Student: The target is the THEM6-like protein of Ruditapes philippinarum: MHGFSVGGEREGFLCLPTDTDFNLLLTERCLLRECDFALLKFWTENYVYDALSSRKAELLQSGRYTCFKYPIRVFEGFDIVTKISFIDEKSFYVTQSILRNADKCLCATVLSVHQIVGTKMSTLLGSKSTTLNKSEFENVVITFQEFHSDYFKQVKDSWKGV
The starting minibinder is: SELDRLLDILFRFIFAVQALERRGDLEAAIRMYEAFLEASNRFLETGDLDEGERHFREALRRYAGPSAEEIYEEVSRRARRQVDLLN

Co-folded model of the target and the binder:
């Protein structure tokens, strides 16, 4: 098992007509499907699946939270940046940022929880798990602040006070 | 658990911001988001969940006005569901 990229891992996508609703906007279902593909690649390229398999363990997505602000239209390109925000005793907390290519707009963010089954996180990560020096509560608060800050910065920048 | 309680408070704050935004009250949504930052920063310093809960309720009453009770019930129900889904 080796370390994870600090700035996240970027994957490029294109909104196709089959991915859209009647208004030619990327559906939530199709966006989440692309997020799942980005996650599969992330787990594969970081050898997480290999480490789990060697311990006869599995990775199950237990929950997901999505924040949508701006649409992605048919034929628009977008990137999904996947990073691990927090790790606790049983789960990876992963954030994905969806960036529209033309203007770099943060259109959506996804927080997903991926539970390991069949082993413990300390066993899976070994000594690397000891690099988490902050309390679990501090990590959760910081993750929430970071997860929402880019989204609400865009809201605030688009709104001018009266 | 205390973690679940923390998550519940955090989600209620964020969902209240979203509810105000969807109702078109962007100024209230921004004020509520600023209250979220203040409360979460205070929690990083004190660890006090009771203070966090009070901060949420005070901010909602102040910025949601007559809609505060309706929004409180909506976001509390939504937050409990979201915490259950993350566990």
């Amino acid at each position: 098992m080796h370390g994870f990229s600090v700035g996240g891992e970027r994957e490029g996508f294109l909104c196709l007509p089959t991915d859209t609703d009647f208004n030619l906007l990327l559906t939530e279902r199709c966006l989440l499907r692309e997020c799942d593909f980005a996650l599969l690649k992330f787990w594969t390229e970081n050898y997480v699946y290999d480490a789990l398999s060697s311990r006869k363990a599995e990775l199950l997505q237990s929950g997901r939270y999505t924040c949508f602000k701006y649409p992605i239209r048919v034929f628009e390109g977008f990137d999904i940046v996947t990073k691990i925000s927090f790790i606790d005793e049983k789960s990876f907390y992963v954030t994905q940022s969806i960036l529209r290519n033309a203007d770099k707009c943060l259109c959506a963010t996804v927080l997903s929880v991926h539970q390991i089954v069949g082993t413990k996180m300390s066993t899976l990560l070994g000594s690397k798990s000891t690099t988490l020096n902050k309390s679990e509560f501090e990590n959760v608060v910081i993750t929430f602040q970071e997860f929402h800050s880019d989204y609400f910065k865009q809201v605030k920048d688009s709104w001018k006070g009266v | 658990s205390e973690l679940d309680r923390l998550l519940d408070i955090l989600f209620r704050f964020i969902f209240a911001v979203q509810a105000l935004e969807r109702r078109g009250d962007l100024e209230a949504a921004i004020r509520m988001y600023e209250a979220f930052l203040e409360a979460s920063n205070r929690f990083l310093e004190t660890g006090d969940l009771d203070e966090g809960e009070r901060h949420f309720r005070e901010a909602l009453r102040r910025y949601a006005g007559p809609s505060a009770e309706e929004i409180y019930e909506e976001v509390s129900r939504r937050a409990r569901r979201q915490v259950d889904l993350l566990n």

Tutor: Every structure and change in binding here is a computed prediction, not a measurement.

Student: What is the binding consequence of Leu7Val, Leu10Val and Asn41Gln together?

Tutor: On the binder's first helix, Leu7 touches target Val140 and Phe144, and Leu10 touches Phe144. On the second, Asn41 hydrogen-bonds to target Gln145. Predicted binding is greatly reduced, with no reliable placement. The shorter valines may fall short of Phe144, though no mutation is isolated.

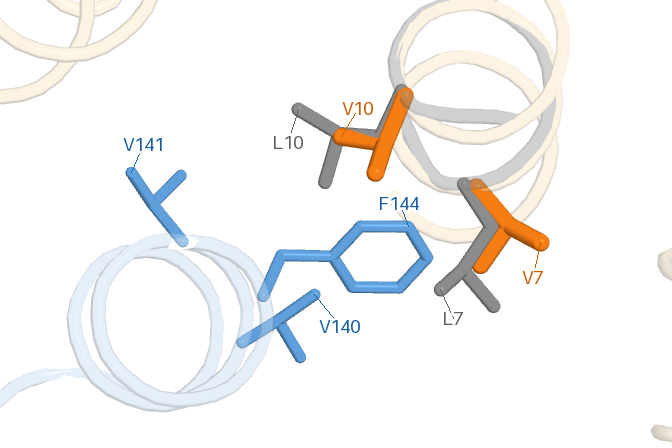
Leu7Val and Leu10Val, overlaid on the earlier pose near target Val140, Val141 and Phe144, with old side chains gray, new ones orange and target residues blue. Here and below, any dashes link polar atoms that lie close in one sampled model; the text follows the consensus of the predictions, so the two can differ.

Student: Imagine the starting design with Phe11Tyr, Val17Gln and Glu27Asp. How does affinity compare?

Tutor: Phe11 rests against target Tyr65 and Phe144, Val17 against Phe152, and Glu27 against Trp159. Expected affinity is lower, and the docking is uncertain. Adding polar groups at two hydrophobic contacts may be costly.

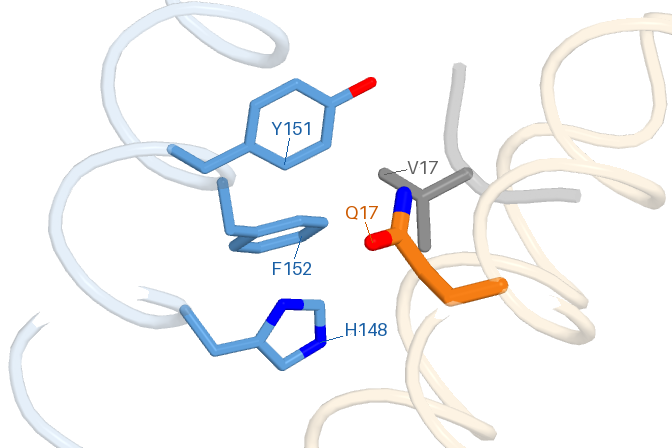
Val17Gln near target His148, Tyr151 and Phe152.

Student: Is Ser40Ile a weaker or stronger partner?

Tutor: Ser40, on helix 2, nestles against target Gln145 and hydrogen-bonds to it. The mutant is predicted to be far weaker, with no settled pose. Isoleucine cannot make that bond and probably crowds the site.

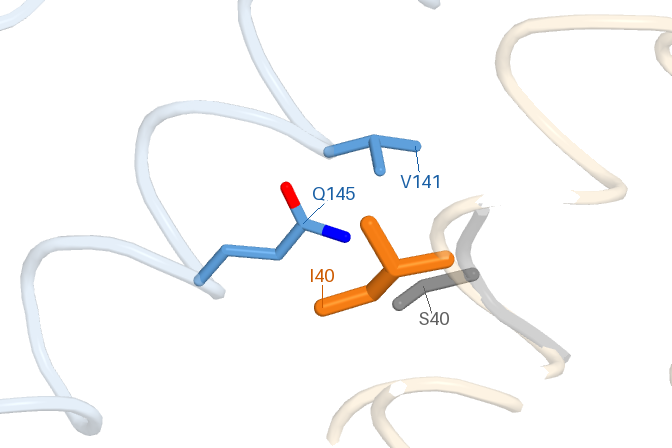
Ser40Ile, overlaid on the earlier pose near target Val141 and Gln145.

Student: What does Glu27Ile do to binding?

Tutor: Glu27 lies against target Trp159, early in the binder's second helix. Modelled binding is reduced, and no dependable complex emerges. Perhaps this edge position prefers a polar side chain, but the contacts don't explain it.

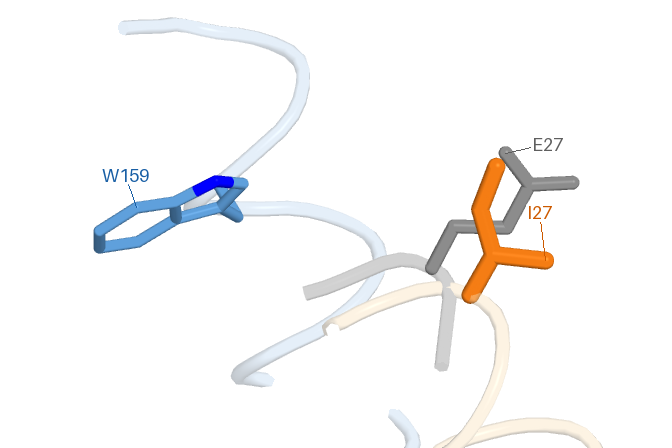
Glu27Ile beside target Trp159.

Student: Suppose only Glu21Asp differs from the current lead.

Tutor: Glu21, on helix 1, forms a salt bridge with target Lys69. Predicted affinity is comparable. The shorter aspartate loses the bridge and just grazes target Tyr151, so the bridge seems dispensable. The starting design remains the current lead.

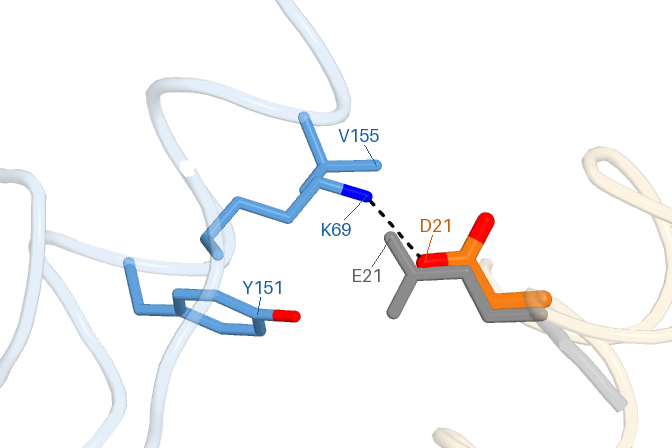
Glu21Asp near target Lys69, Tyr151 and Val155.

Student: Weaker or stronger with Ile14Leu, Tyr33Ala and Ser40Phe?

Tutor: Ile14 touches target His148, Tyr33 touches Phe152, and Ser40 bonds to Gln145. Far weaker, the prediction suggests, with no trustworthy arrangement. Alanine removes an aromatic contact while phenylalanine puts bulk at position 40, and either could be responsible.

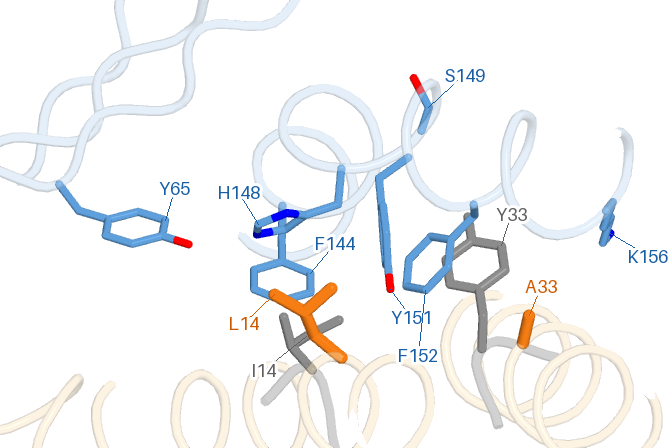
Ile14Leu and Tyr33Ala near target His148 and Phe152.

Student: How do Phe11Met, Ile14Met and Gly52Phe affect binding?

Tutor: Phe11 meets target Tyr65 and Phe144, Ile14 meets His148, and Gly52, on helix 3, has no lasting target contact. Computed binding is essentially unaltered. Met11 keeps the same partners, Met14 adds Phe144, and Phe52 stays off the interface, while binder Leu86 loses target Val113. Flexible, nonpolar methionine seems an adequate substitute, but the mutant is not kept.

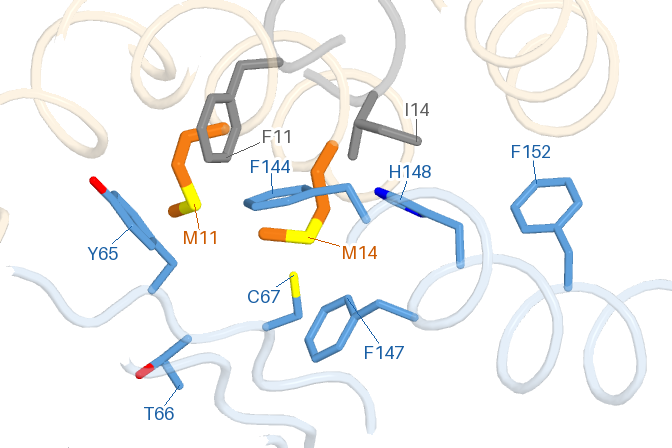
Phe11Met and Ile14Met near target Tyr65, Phe144 and His148.

Student: Picture Glu27Asp, Tyr33Phe and Glu34Asp, all on helix 2. How does affinity compare?

Tutor: Glu27 contacts target Trp159, Tyr33 contacts Phe152, and Glu34 brushes Lys156. Expected affinity is roughly unchanged. Phe33 reaches His148 and Ser149 as well as Phe152, and Asp34 forms a salt bridge with Lys156, but Asp27 nearly loses Trp159. Gains and losses may cancel, and the current lead stays.

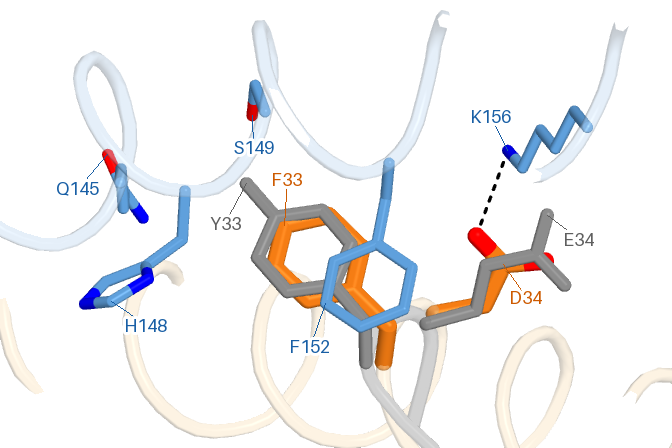
Tyr33Phe and Glu34Asp near target His148, Ser149, Phe152 and Lys156.

Student: Do Ile14Leu, Ser40Phe and Gln82Phe make a weaker or stronger partner?

Tutor: Ile14 sits against target His148 and Ser40 bonds to Gln145. Gln82, on helix 4, touches target Tyr65 and hydrogen-bonds to the backbone of Arg64. The prediction is far weaker, with no clear binding mode. Phenylalanine can supply neither hydrogen bond. Every mutant enlarging Ser40 has fared badly, though only Ser40Ile isolates that position.

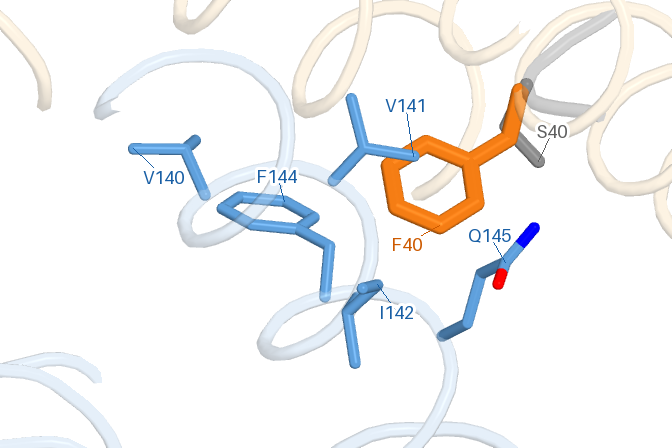
Ser40Phe, overlaid on the earlier pose near target Val141, Phe144 and Gln145.

Student: What follows for binding from Leu10Glu, Gln18Tyr and Leu37Ile?

Tutor: Leu10 leans on target Phe144, Gln18 hydrogen-bonds to Tyr65, and Leu37 skims Gln145. Predicted binding is sharply reduced, and the placement is unreliable. Burying a charge against a hydrophobic surface is a likely cost, though the other mutations may contribute.

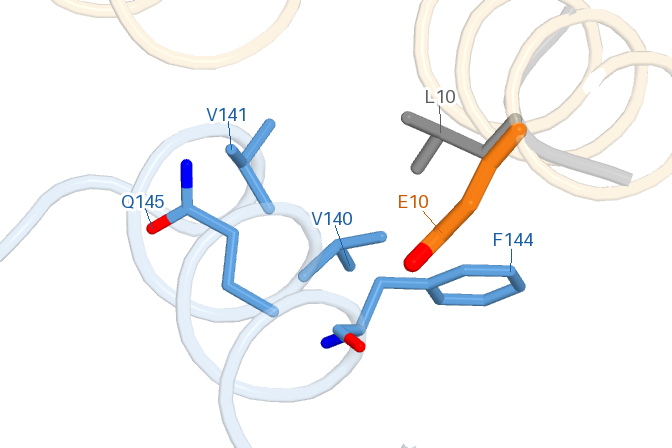
Leu10Glu, overlaid on the earlier pose near target Val140, Val141 and Phe144.

Student: Imagine Val17Phe, Tyr33Phe and Leu86Phe. Where does affinity land?

Tutor: Val17 and Tyr33 both touch target Phe152, while Leu86, on helix 4, touches Gly63 and Val113 in the target's strands. Predicted affinity is much higher, and this becomes the current lead. Phe17 spans target Tyr151, Phe152 and Val155, and Phe33 meets His148 and Phe152. Binder Phe86 keeps its predecessor's partners and adds Arg64, Tyr65 and Leu111. The larger rings at 17 and 86 plausibly cover surface that smaller residues left open, but no single mutation can take the credit.

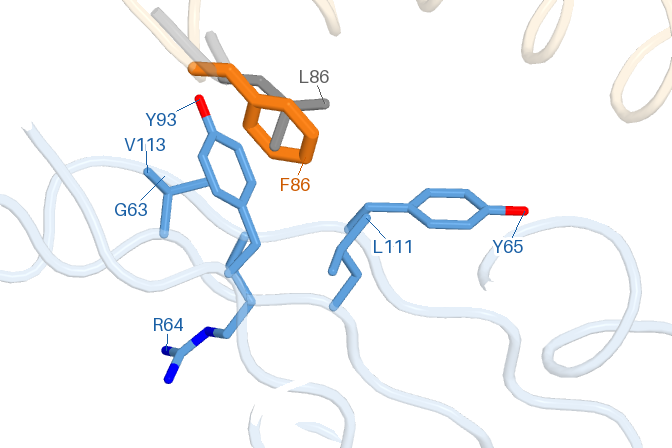
Leu86Phe near target Gly63, Arg64, Tyr65, Leu111 and Val113.

Student: On that new lead, is Leu6Ile weaker or stronger?

Tutor: Leu6, on helix 1, covers target Phe137, Val140 and Val141. Weaker, it appears from the model. Ile6 retains only Phe137, and binder Gln82 loses its bond to target Arg64. Isoleucine branches nearer the backbone, which probably keeps it from reaching the valines.

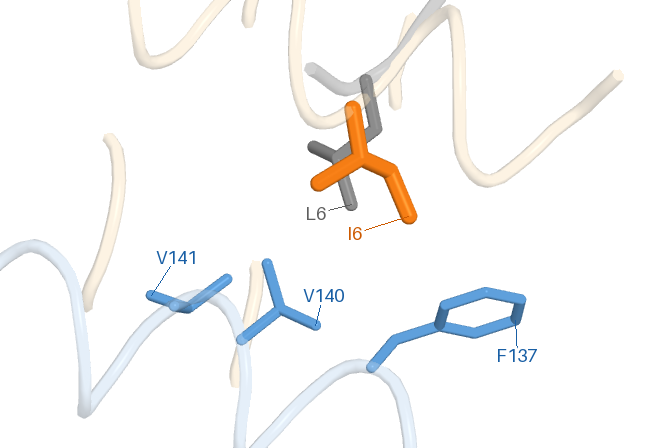
Leu6Ile near target Phe137, Val140 and Val141.

Student: What is the binding consequence of Leu10Phe?

Tutor: In the current lead, Leu10 touches target Val141 and Phe144. Predicted binding is enhanced, and the mutation is carried forward. Phe10 adds Val140. Elsewhere, binder Leu3 gains target Asp88 and binder Asn87 gains a backbone hydrogen bond to Gln115, while binder Leu6 and Phe43 lose Val141. This patch seems to favor a large hydrophobe, consistent with the poor showing of the mutants carrying valine or glutamate here.

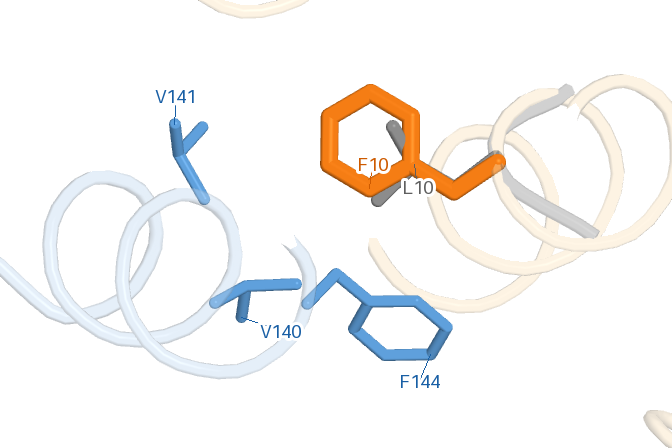
Leu10Phe near target Val140, Val141 and Phe144.

Student: Suppose the current lead gets Phe11Tyr alone.

Tutor: Phe11 lies against target Tyr65 and Phe144. Expected affinity is far lower, with no convincing pose. The added hydroxyl may lack room or a bonding partner. That fits nonpolar methionine being tolerated, and could help explain the earlier triple mutant containing Phe11Tyr.

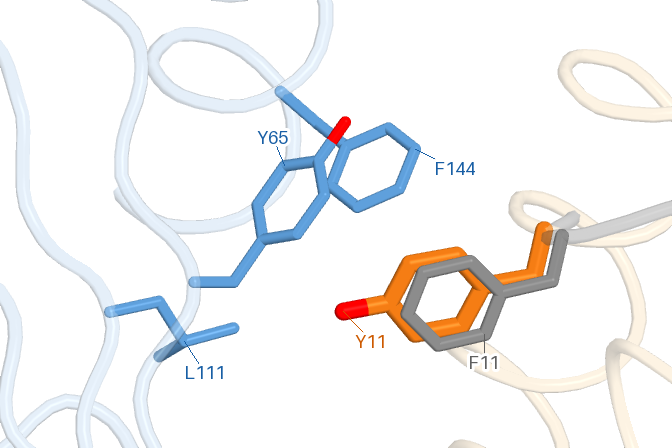
Phe11Tyr near target Tyr65, Leu111 and Phe144.

Student: Weaker or stronger with Phe17Tyr, Gln18Met and Leu37Met?

Tutor: Phe17 covers target Tyr151, Phe152 and Val155, Gln18 bonds to Tyr65, and Leu37 touches Gln145. Much weaker, by prediction. Tyr17 trades its hydrophobic partners for contact and a hydrogen bond with His148. Met18 only grazes Tyr65, while Met37 keeps Gln145. Binder Gln82 and Phe86 also lose Tyr65. The new contacts probably cannot repay the losses at the two aromatic patches.

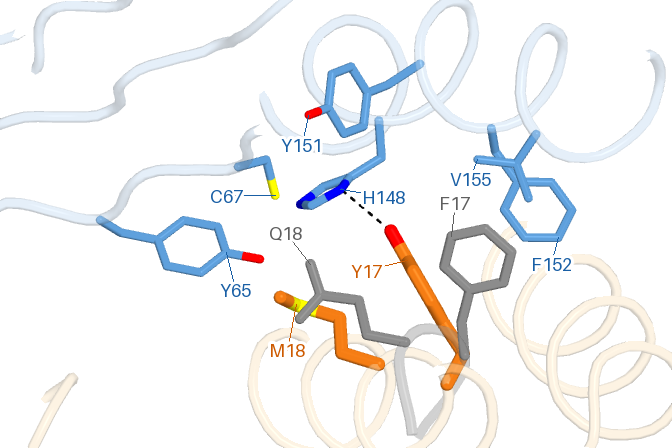
Phe17Tyr and Gln18Met near target Tyr65, His148, Tyr151 and Phe152.

Student: How do Glu2Gln, Leu3Val and Phe17Leu affect binding?

Tutor: Glu2 touches target Phe137. Leu3 sits among the target's own Phe86, Asp88, Tyr93 and Val140, and Phe17 covers Tyr151, Phe152 and Val155. Computed binding is greatly reduced, and the complex is poorly defined. Smaller side chains at 3 and 17 may leave gaps, though their effects cannot be separated.

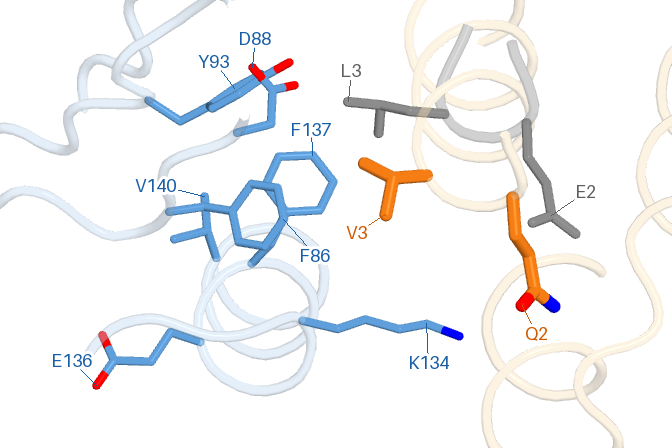
Glu2Gln and Leu3Val near target Phe86, Tyr93, Phe137 and Val140.

Student: Which design comes out best overall?

Tutor: The one carrying Leu10Phe, Val17Phe, Tyr33Phe and Leu86Phe, with a confidently modelled interface and far better predicted binding than the start: SELDRLLDIFFRFIFAFQALERRGDLEAAIRMFEAFLEASNRFLETGDLDEGERHFREALRRYAGPSAEEIYEEVSRRARRQVDLFN

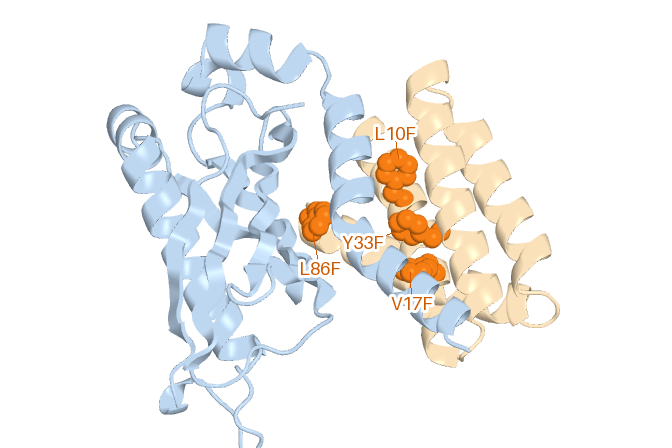
The final complex, with the target pale blue, the binder pale orange and side chains that differ from the start as orange spheres.

Student: So what does this target want from a binder?

Tutor: The predictions favor broad hydrophobic coverage of its helical face from Phe137 to Trp159, and of the strands around Tyr65. On the binder, they prefer leucine to isoleucine at 6, phenylalanine at 10, and a nonpolar residue at 11, either phenylalanine or apparently methionine. They favor phenylalanines at 17, 33 and 86 as a set, with 17 and 33 against target Phe152 and 86 on the strands.

They also favor small, hydrogen-bonding Ser40 against target Gln145, and an acidic residue over isoleucine at 27. Leu3, Leu7 and the hydrogen bonds from Gln18, Asn41 and Gln82 look worth keeping, though these change only in combinations. The salt bridges at 21 and 34 show no clear benefit.

The predictions argue against bulk at 40 and a hydroxyl at 11 and, less directly, against charge at 10, polar groups at 17 and shrinking the hydrophobic side chains of helix 1.